# A minibinder for a Marasmiaceae epoxide hydrolase

The target is an epoxide hydrolase from Marasmiaceae: MTTTAERDALISVLCQSWHWDSNDEHMIIFEAGGTGQLISRAEMNVWIASQFIWKALDSTSAPVSRNQLCIEMQLTETRVPPWDSPSFTGRINEQVLTREAFVPKLYVITLERGTFLTSLDTQYKHKGGPEYSFQMTFDRSPYPPREEWREPEGGPETLKIWEKKTFCAGKIEGGEKKSWFKNLFQ

The starting binder has 63 residues in three helices: MSLNERVRDLQRRLREATTVDEMAEAFKDFIGEVRANGQVTEDQLEDIREFAEQYLTDYVFDN

The two are predicted to dock like this:
């Protein structure tokens, strides 16, 4: 059972940018204020660029393990930059998704610390890809399932957007930040 | 009580803690004490807060 401080630590880790691939085509961003961004795109197409709202649910409403959170997440039709520009004319969000995509949904997410490649790079075993310190796995994809797409054939089906549920964050880069207190503490 | 003595007390409380809540409380008390006694600058205080956040995160994911 997760305590309040444990829950706050998980939420702190959650509130950053999460990547399915290293080119930022499929990503989810959680923000501490209860909003976030869900993006699914390719070089020439954008299907989802949605601001969502979310909240962490009380652990007493669903039993979860120590490294898991239960959240409620609701996609909105609100477009996130840069796809909120008047000059953008593509069909996105409610124009490609049915109304059912925008109802509140429950998810269980699992957070792990370690050394991870993106799901794309893991699938293709690209050892030279960027490495990340955290991995997040949803019990089901945060992308709407196939039946919630108006025209799932073509790009969405080819990319299997509704199967993407494992993301990574905290890109590992060279150089450690110096800390006065870490030195004092040790 | 010196800063170093306060750090040793913090270390003891963290070793004795059995929950993340107890660890968080130990850091909160330490921060309050060093701030109230003028033992650290504001930059140093922020460094302590960042350290505490990382410590709690590490514990949560390691245990």
């Amino acid at each position: 059972m997760t305590t309040t401080a444990e829950r706050d630590a998980l939420i702190s880790v959650l509130c950053q940018s999460w990547h399915w691939d290293s080119n930022d085509e499929h990503m989810i961003i959680f923000e501490a204020g209860g909003t976030g961004q869900l993006i699914s795109r390719a070089e020439m197409n954008v299907w989802i660029a949605s601001q969502f709202i979310w909240k962490a649910l009380d652990s007493t409403s669903a039993p979860v393990s120590r490294n898991q959170l239960c959240i409620e997440m609701q996609l909105t039709e609100t477009r996130v930059p840069p796809w909120d520009s008047p000059s953008f004319t593509g069909r996105i969000n409610e124009q490609v998704l049915t109304r059912e995509a925008f109802v509140p949904k429950l998810y269980v997410i699992t957070l792990e610390r370690g050394t991870f490649l993106t799901s794309l790079d893991t699938q293709y075993k690209h050892k030279g890809g960027p490495e990340y310190s955290f991995q997040m796995t949803f019990d089901r994809s945060p992308y709407p399932p196939r039946e919630e797409w108006r025209e799932p054939e073509g790009g969405p089906e080819t990319l299997k957007i509704w199967e993407k549920k494992t993301f990574c964050a905290g890109k590992i880069e060279g150089g450690e930040k110096k800390s006065w207190f870490k030195n004092l503490f040790q | 009580m010196s800063l170093n003595e306060r750090v040793r007390d913090l270390q003891r409380r963290l070793r004795e803690a059995t929950t993340v809540d107890e660890m968080a409380e130990a850091f909160k008390d330490f921060i309050g004490e060093v701030r109230a006694n003028g033992q650290v600058t504001e930059d140093q205080l922020e460094d302590i807060r960042e350290f505490a956040e990382q410590y709690l995160t590490d514990y949560v994911f390691d245990n």

The site has two parts. The target's C-terminal helix offers a hydrophobic patch of Trp180, Phe181, Leu184 and Phe185. Its N-terminal helix, including Ala5, Ala9 and Val13, forms a second surface together with Arg113 and Phe134 on nearby strands.

Nothing here is measured: every structure and outcome is a prediction. Each step mutates the parent, meaning the best design so far.

## The hydrophobic patch

Q: What is the expected binding outcome of p.Gln11Lys?

A: Probably unchanged binding, so the parent stays. In binder helix 1, Gln11 rests against target Phe185 and hydrogen-bonds to its backbone. Lysine, also long with a polar tip, does both jobs.

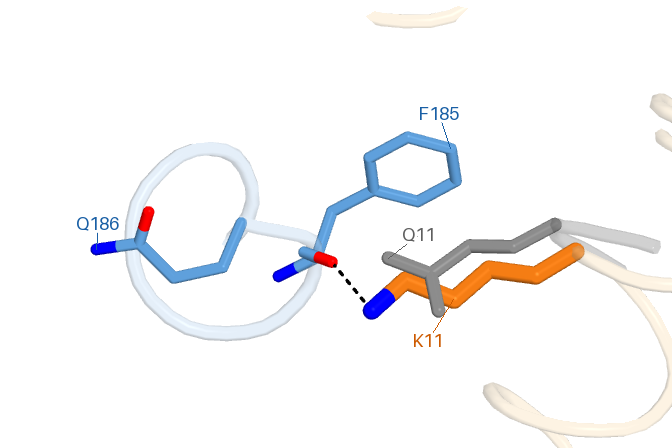
Binder p.Gln11Lys near target Phe185 and Gln186, with the old side chain gray, the new one orange and target residues blue. Only one of the repeated predictions is pictured each time, with dashes for its possible hydrogen bonds; a bond that most other predictions lack is treated as absent in the text.

Q: What's the predicted binding outcome of p.Phe30Ile with p.Tyr55Ile?

A: A large reduction, and both are discarded. Binder Phe30 in helix 2 lies against target Phe181, while binder Tyr55 in helix 3 grazes target Phe185. The mutant cannot be placed reliably, so its contacts are unknown. Removing two rings may undermine the interface or the fold, but neither mutation can be blamed alone.

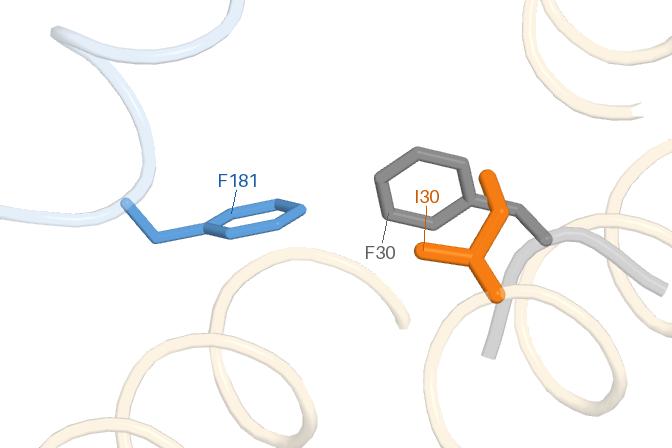
Binder p.Phe30Ile near target Phe181.

## Helix 2 and the binder's C-terminal stretch

Q: Does p.Val20Trp reduce the binder's predicted affinity for the target?

A: Yes, it reduces it, and the parent stands. Binder Val20 in helix 2 sits against target Ala5 and Glu6, whereas tryptophan meets Ala5 and Ala9. Hydrogen bonds from binder Asp21 to the target's Ala5 backbone and from binder Glu53 to target Ser12 disappear, suggesting that the bulky ring pushes the surfaces apart.

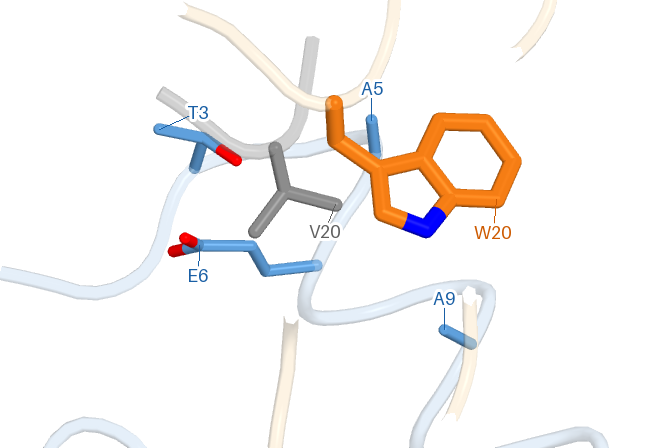
Binder p.Val20Trp near target Thr3, Ala5, Glu6 and Ala9.

Q: Does p.Asn63Tyr reduce the binder's affinity for the target?

A: Yes, modelled affinity seems to decrease, so asparagine stays. The binder's last residue hydrogen-bonds through its backbone to target Arg66. Tyrosine leans on that arginine instead, a change that does not clearly explain the decline.

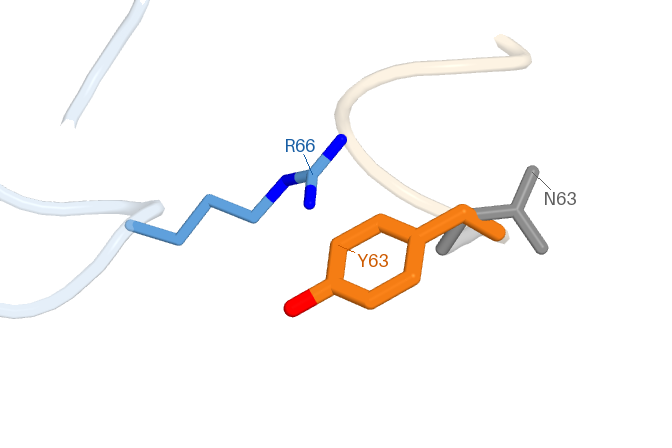
Binder p.Asn63Tyr near target Arg66.

Q: Real talk, is p.Asn37His with p.Glu53Arg bad news for binding?

A: No, good news: predicted binding rises, and this becomes the parent. Binder position 37 in helix 2 has no stable target contact before or after. In helix 3, Glu53 hydrogen-bonds to target Ser12, which arginine only brushes, and binder Glu50 loses its salt bridge to target Lys177. These contacts do not explain the gain, and neither mutation is tested alone.

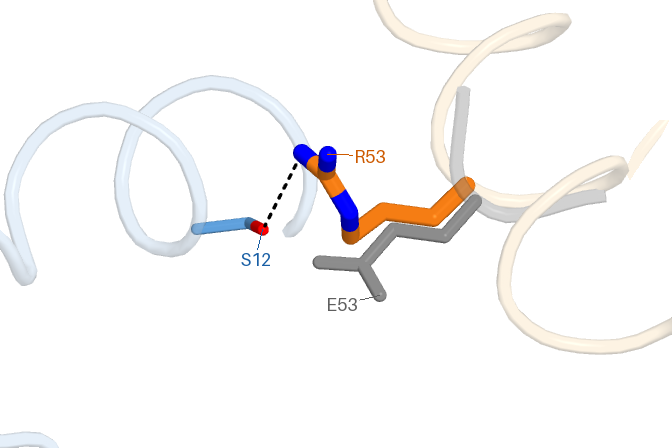
Binder p.Glu53Arg near target Ser12.

Q: Suppose someone swaps in p.Val20Phe. Is that an upgrade for binding?

A: No, a large predicted downgrade, and it is dropped. Phenylalanine keeps valine's contacts with target Ala5 and Glu6 and adds Ala9, but binder Asp21 loses its hydrogen bonds to target Thr3 and the Ala5 backbone. Again, a ring here appears to dislodge its polar neighbour.

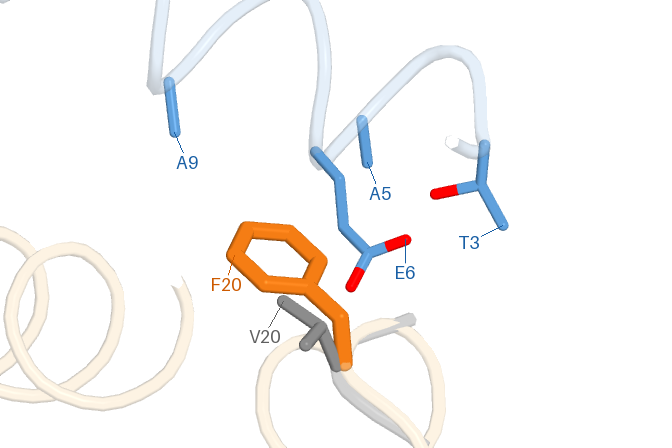
Binder p.Val20Phe near target Thr3, Ala5, Glu6 and Ala9.

## Around target Trp180 and Leu184

Q: What is the expected binding outcome of p.Val7Phe?

A: Probably diminished binding, so valine remains. In binder helix 1, Val7 touches target Leu184 and Phe185, and phenylalanine also reaches Phe181. However, binder Leu3 comes away from target Trp180 and Leu184, and binder Leu10 from target Phe185. The ring seems to gain its contact at its neighbours' expense.

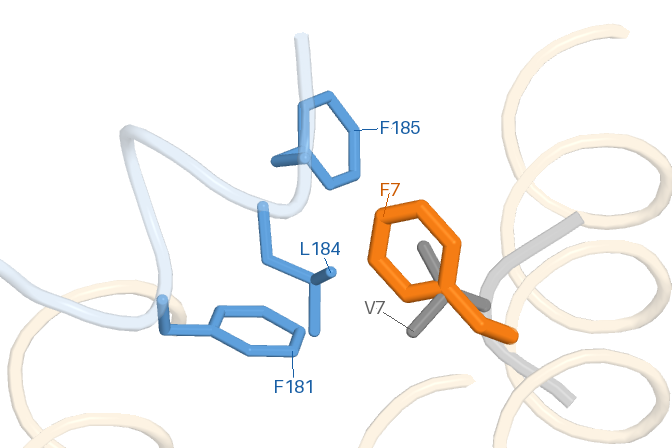
Binder p.Val7Phe near target Phe181, Leu184 and Phe185.

Q: What's the predicted binding outcome of p.Gln44Glu?

A: No meaningful shift, and the parent is kept. At this position in binder helix 3, both side chains lie against target Trp180. They are nearly the same shape, which may matter more here than charge.

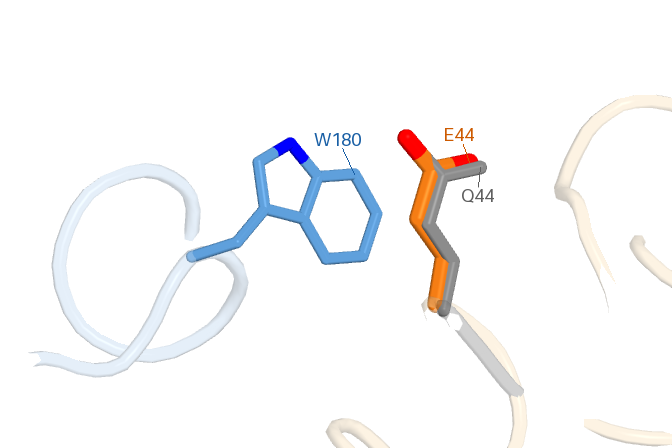
Binder p.Gln44Glu near target Trp180.

## The target's N-terminal helix and nearby arginines

Q: Does p.Val20Ala reduce the binder's predicted affinity for the target?

A: No, it raises it, and alanine is carried forward. It touches target Ala5 and Glu6 just as valine does, while binder Val60 gains contact with target Leu10. Binder Asp58 stops packing against target Arg113 but keeps their salt bridge. Taken with the tryptophan and phenylalanine results, this suggests that a small side chain lets the helices sit closer.

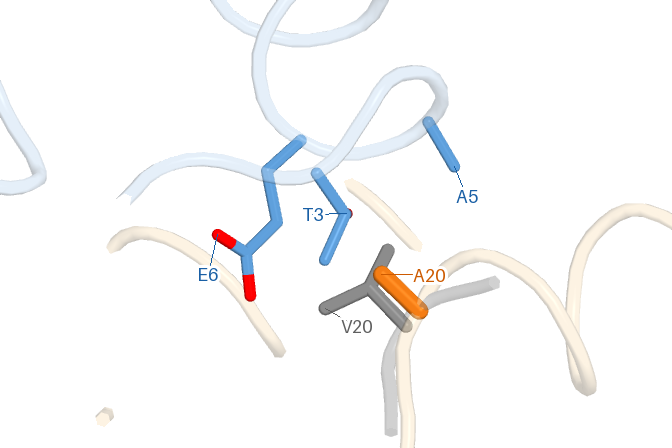
Binder p.Val20Ala near target Thr3, Ala5 and Glu6.

Q: Does p.Thr57Ile reduce the binder's affinity for the target?

A: No, computed affinity seems to increase, giving a new parent. In binder helix 3, Thr57 only skims target Ala9, Val13, Arg113 and Phe134. Isoleucine settles against Val13 and Phe134. Trading a hydroxyl for a longer hydrocarbon branch plausibly suits these two nonpolar partners.

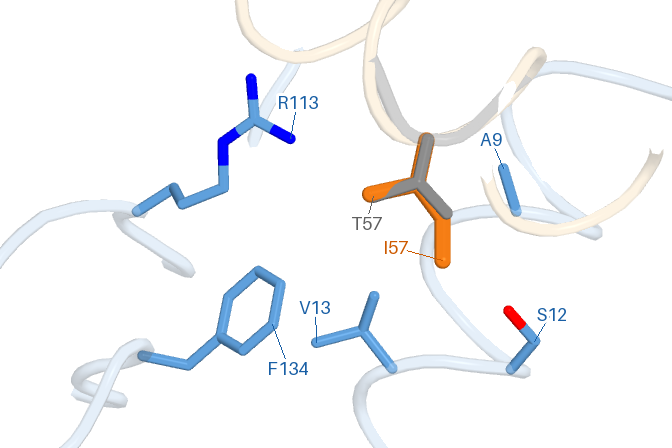
Binder p.Thr57Ile near target Ala9, Ser12, Val13, Arg113 and Phe134.

Q: Real talk, is p.Tyr59Trp bad news for binding?

A: No, the prediction is neutral news, and tyrosine stays. Late in binder helix 3, the backbone of Tyr59 hydrogen-bonds to target Arg66. Tryptophan makes only glancing contact with target Glu6 and Arg66, so that bond appears dispensable.

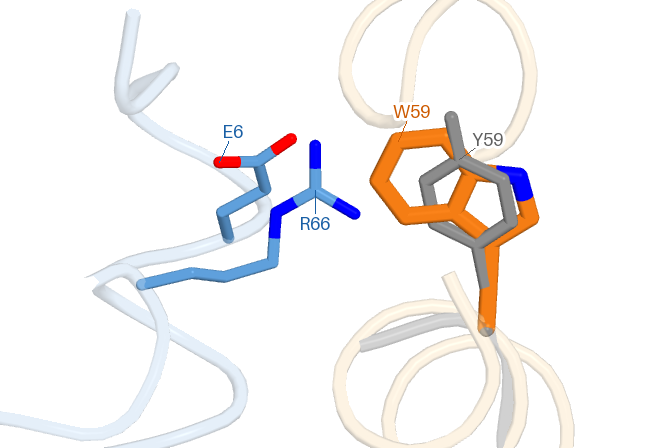
Binder p.Tyr59Trp near target Glu6 and Arg66.

Q: Suppose someone swaps in p.Asp62Gln. Is that an upgrade for binding?

A: No, it is predicted to be more of a wash, and it is not kept. Binder Asp62 ends helix 3 with a salt bridge to target Arg113, while neutral glutamine finds no lasting contact. Binder Asp58 also pairs with that arginine, which may cushion the loss.

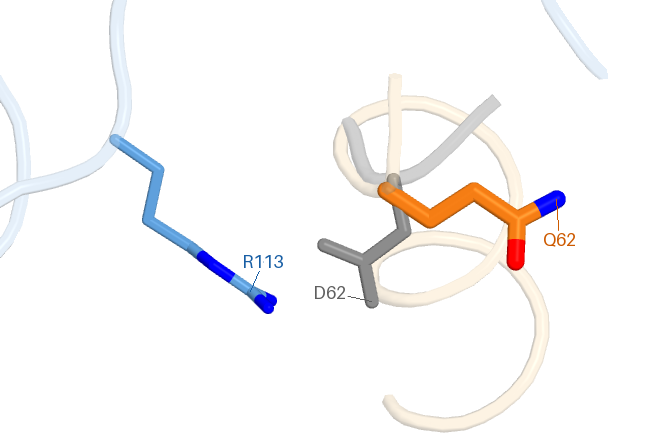
Binder p.Asp62Gln near target Arg113.

Q: What is the expected binding outcome of p.Asn63Pro?

A: Probably unchanged binding, and the parent holds. Proline replaces the binder's backbone hydrogen bond to target Arg66 with packing. Tyrosine makes the same trade and fares worse, so losing the bond is unlikely to explain that earlier result by itself.

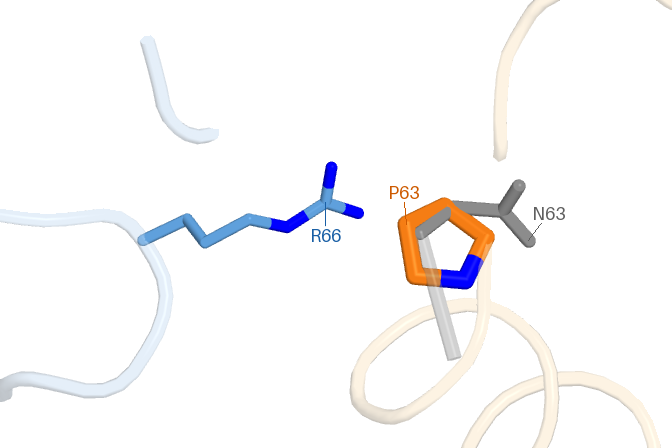
Binder p.Asn63Pro near target Arg66.

## Side chains facing the two target helices

Q: What's the predicted binding outcome of p.Leu10Phe?

A: A reduction, so leucine is retained. At binder position 10 in helix 1, either residue contacts target Phe181 and Phe185. With the ring present, binder Val7 loses target Phe185, although binder Val40 reaches target Trp180. The extra bulk may disturb an already snug fit.

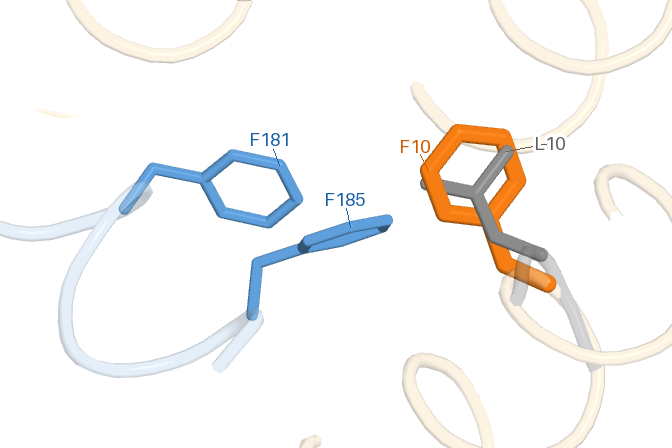
Binder p.Leu10Phe near target Phe181 and Phe185.

Q: Does p.Ile48Met with p.Arg53Tyr reduce the binder's predicted affinity for the target?

A: Yes, the pair reduces it and is set aside. In binder helix 3, methionine preserves isoleucine's contacts with target Trp180 and Phe181. Binder Arg53 rests on target Ser12 in this parent, whereas tyrosine has no consistent partner. Binder Leu10 also loses target Phe181, and binder Ala20 loses target Ala5. The two mutations' effects cannot be separated.

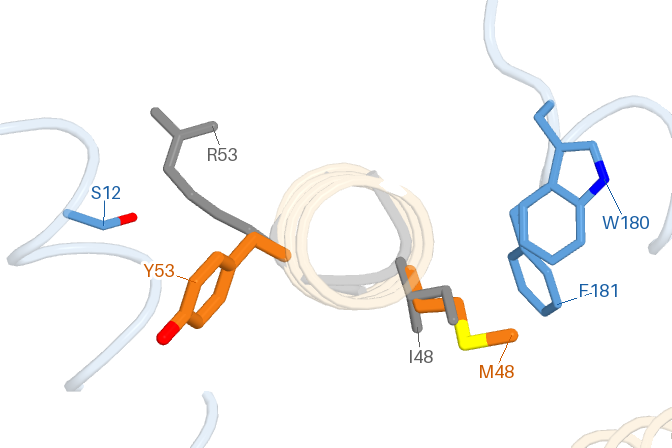
Binder p.Ile48Met and p.Arg53Tyr near target Ser12, Trp180 and Phe181.

Q: Does p.Leu56Phe reduce the binder's affinity for the target?

A: No, modelled affinity seems steady, and the parent is unchanged. Binder Leu56 in helix 3 hardly reaches target Ala9. Phenylalanine meets target Ala5, and binder Tyr59 gains target Glu6, but binder Ala20 and Leu10 lose target Ala5 and Phe181 respectively. Gains and losses may cancel.

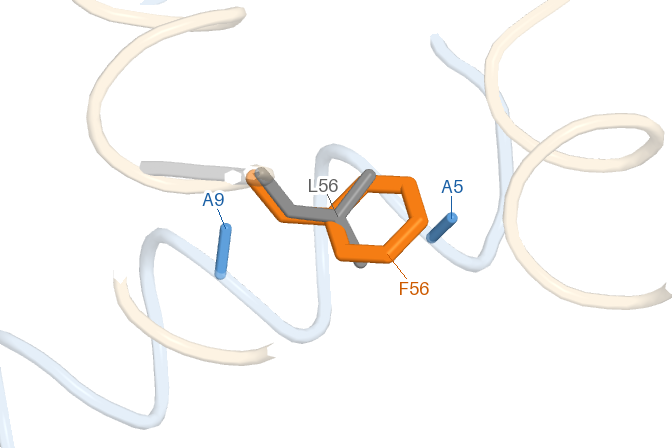
Binder p.Leu56Phe near target Ala5 and Ala9.

Q: Real talk, is p.Leu14Phe bad news for binding?

A: Yes, predicted binding suffers, and leucine stays. Both side chains touch target Phe185 from binder helix 1, so the ring adds no partner. Binder Leu10 and Ala20 lose the same contacts as in the previous step, this time with no evident compensation.

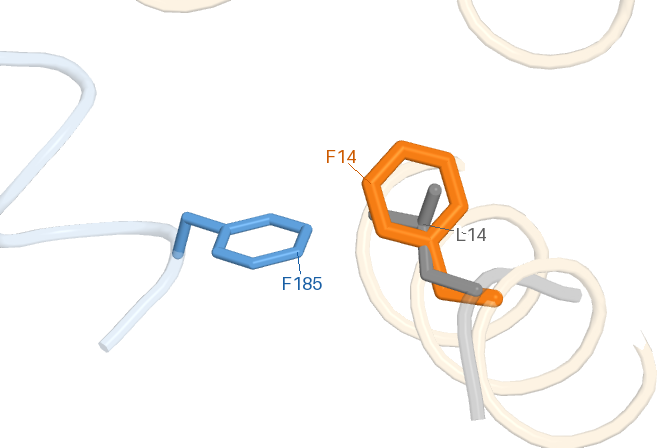
Binder p.Leu14Phe near target Phe185.

Q: Suppose someone swaps in p.Leu10Tyr. Is that an upgrade for binding?

A: No, a predicted downgrade, and it is not adopted. Like leucine, tyrosine contacts target Phe181 and Phe185, but binder Phe51 parts from target Lys182. Since phenylalanine also fares worse here, ring size or shape is a likelier cause than the hydroxyl.

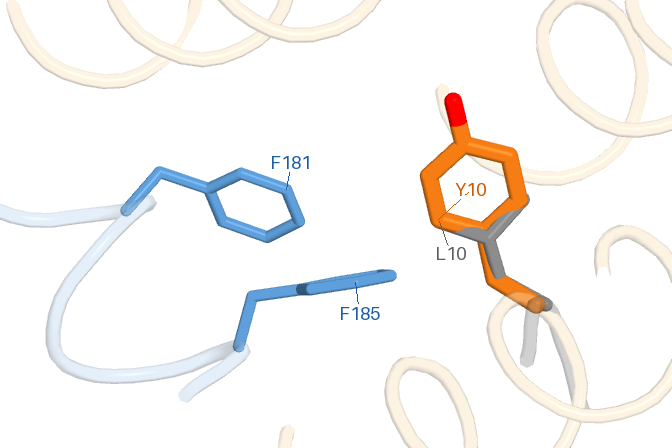
Binder p.Leu10Tyr near target Phe181 and Phe185.

## The whole interface

The best design carries p.Val20Ala, p.Asn37His, p.Glu53Arg and p.Thr57Ile, and is predicted to bind far better than the start, with a confidently modelled interface.

Its sequence is: MSLNERVRDLQRRLREATTADEMAEAFKDFIGEVRAHGQVTEDQLEDIREFARQYLIDYVFDN

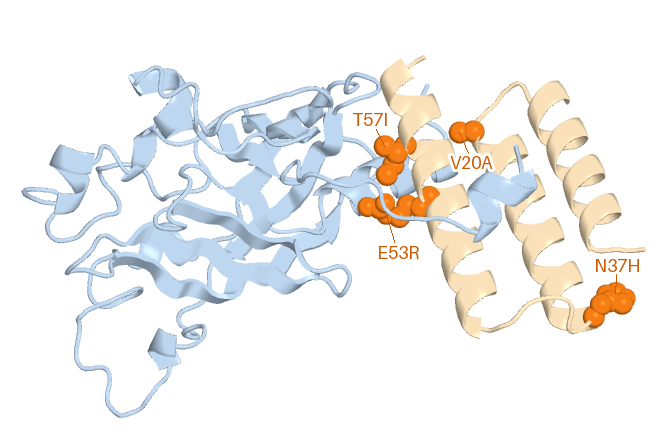
The final complex, with the target pale blue, the binder pale orange and side chains that differ from the start as orange spheres.

Against the target's hydrophobic patch, the predictions favor keeping binder Val7, Leu10 and Leu14 aliphatic and avoiding rings there. Binder Leu3, Phe30, Ile48 and Phe51 add to that cluster, while Asp47 hydrogen-bonds to target Ser179 and the adjoining backbone. Replacing binder Phe30 and Tyr55 together with isoleucine is strongly disfavored.

On the second surface, the predictions favor a small residue at binder position 20, leaving Asp21 its hydrogen bond, and hydrophobic isoleucine at 57 against target Val13 and Phe134. Binder Val60 and Phe61 add packing and Asp58 pairs with target Arg113, though these three are never varied. Binder His37 and Arg53 are supported only as a pair, and positions 11, 44, 56, 59 and 62 tolerate the replacements tried. The choices to avoid on this side are tyrosine at binder position 63 and, above all, a bulky ring at 20.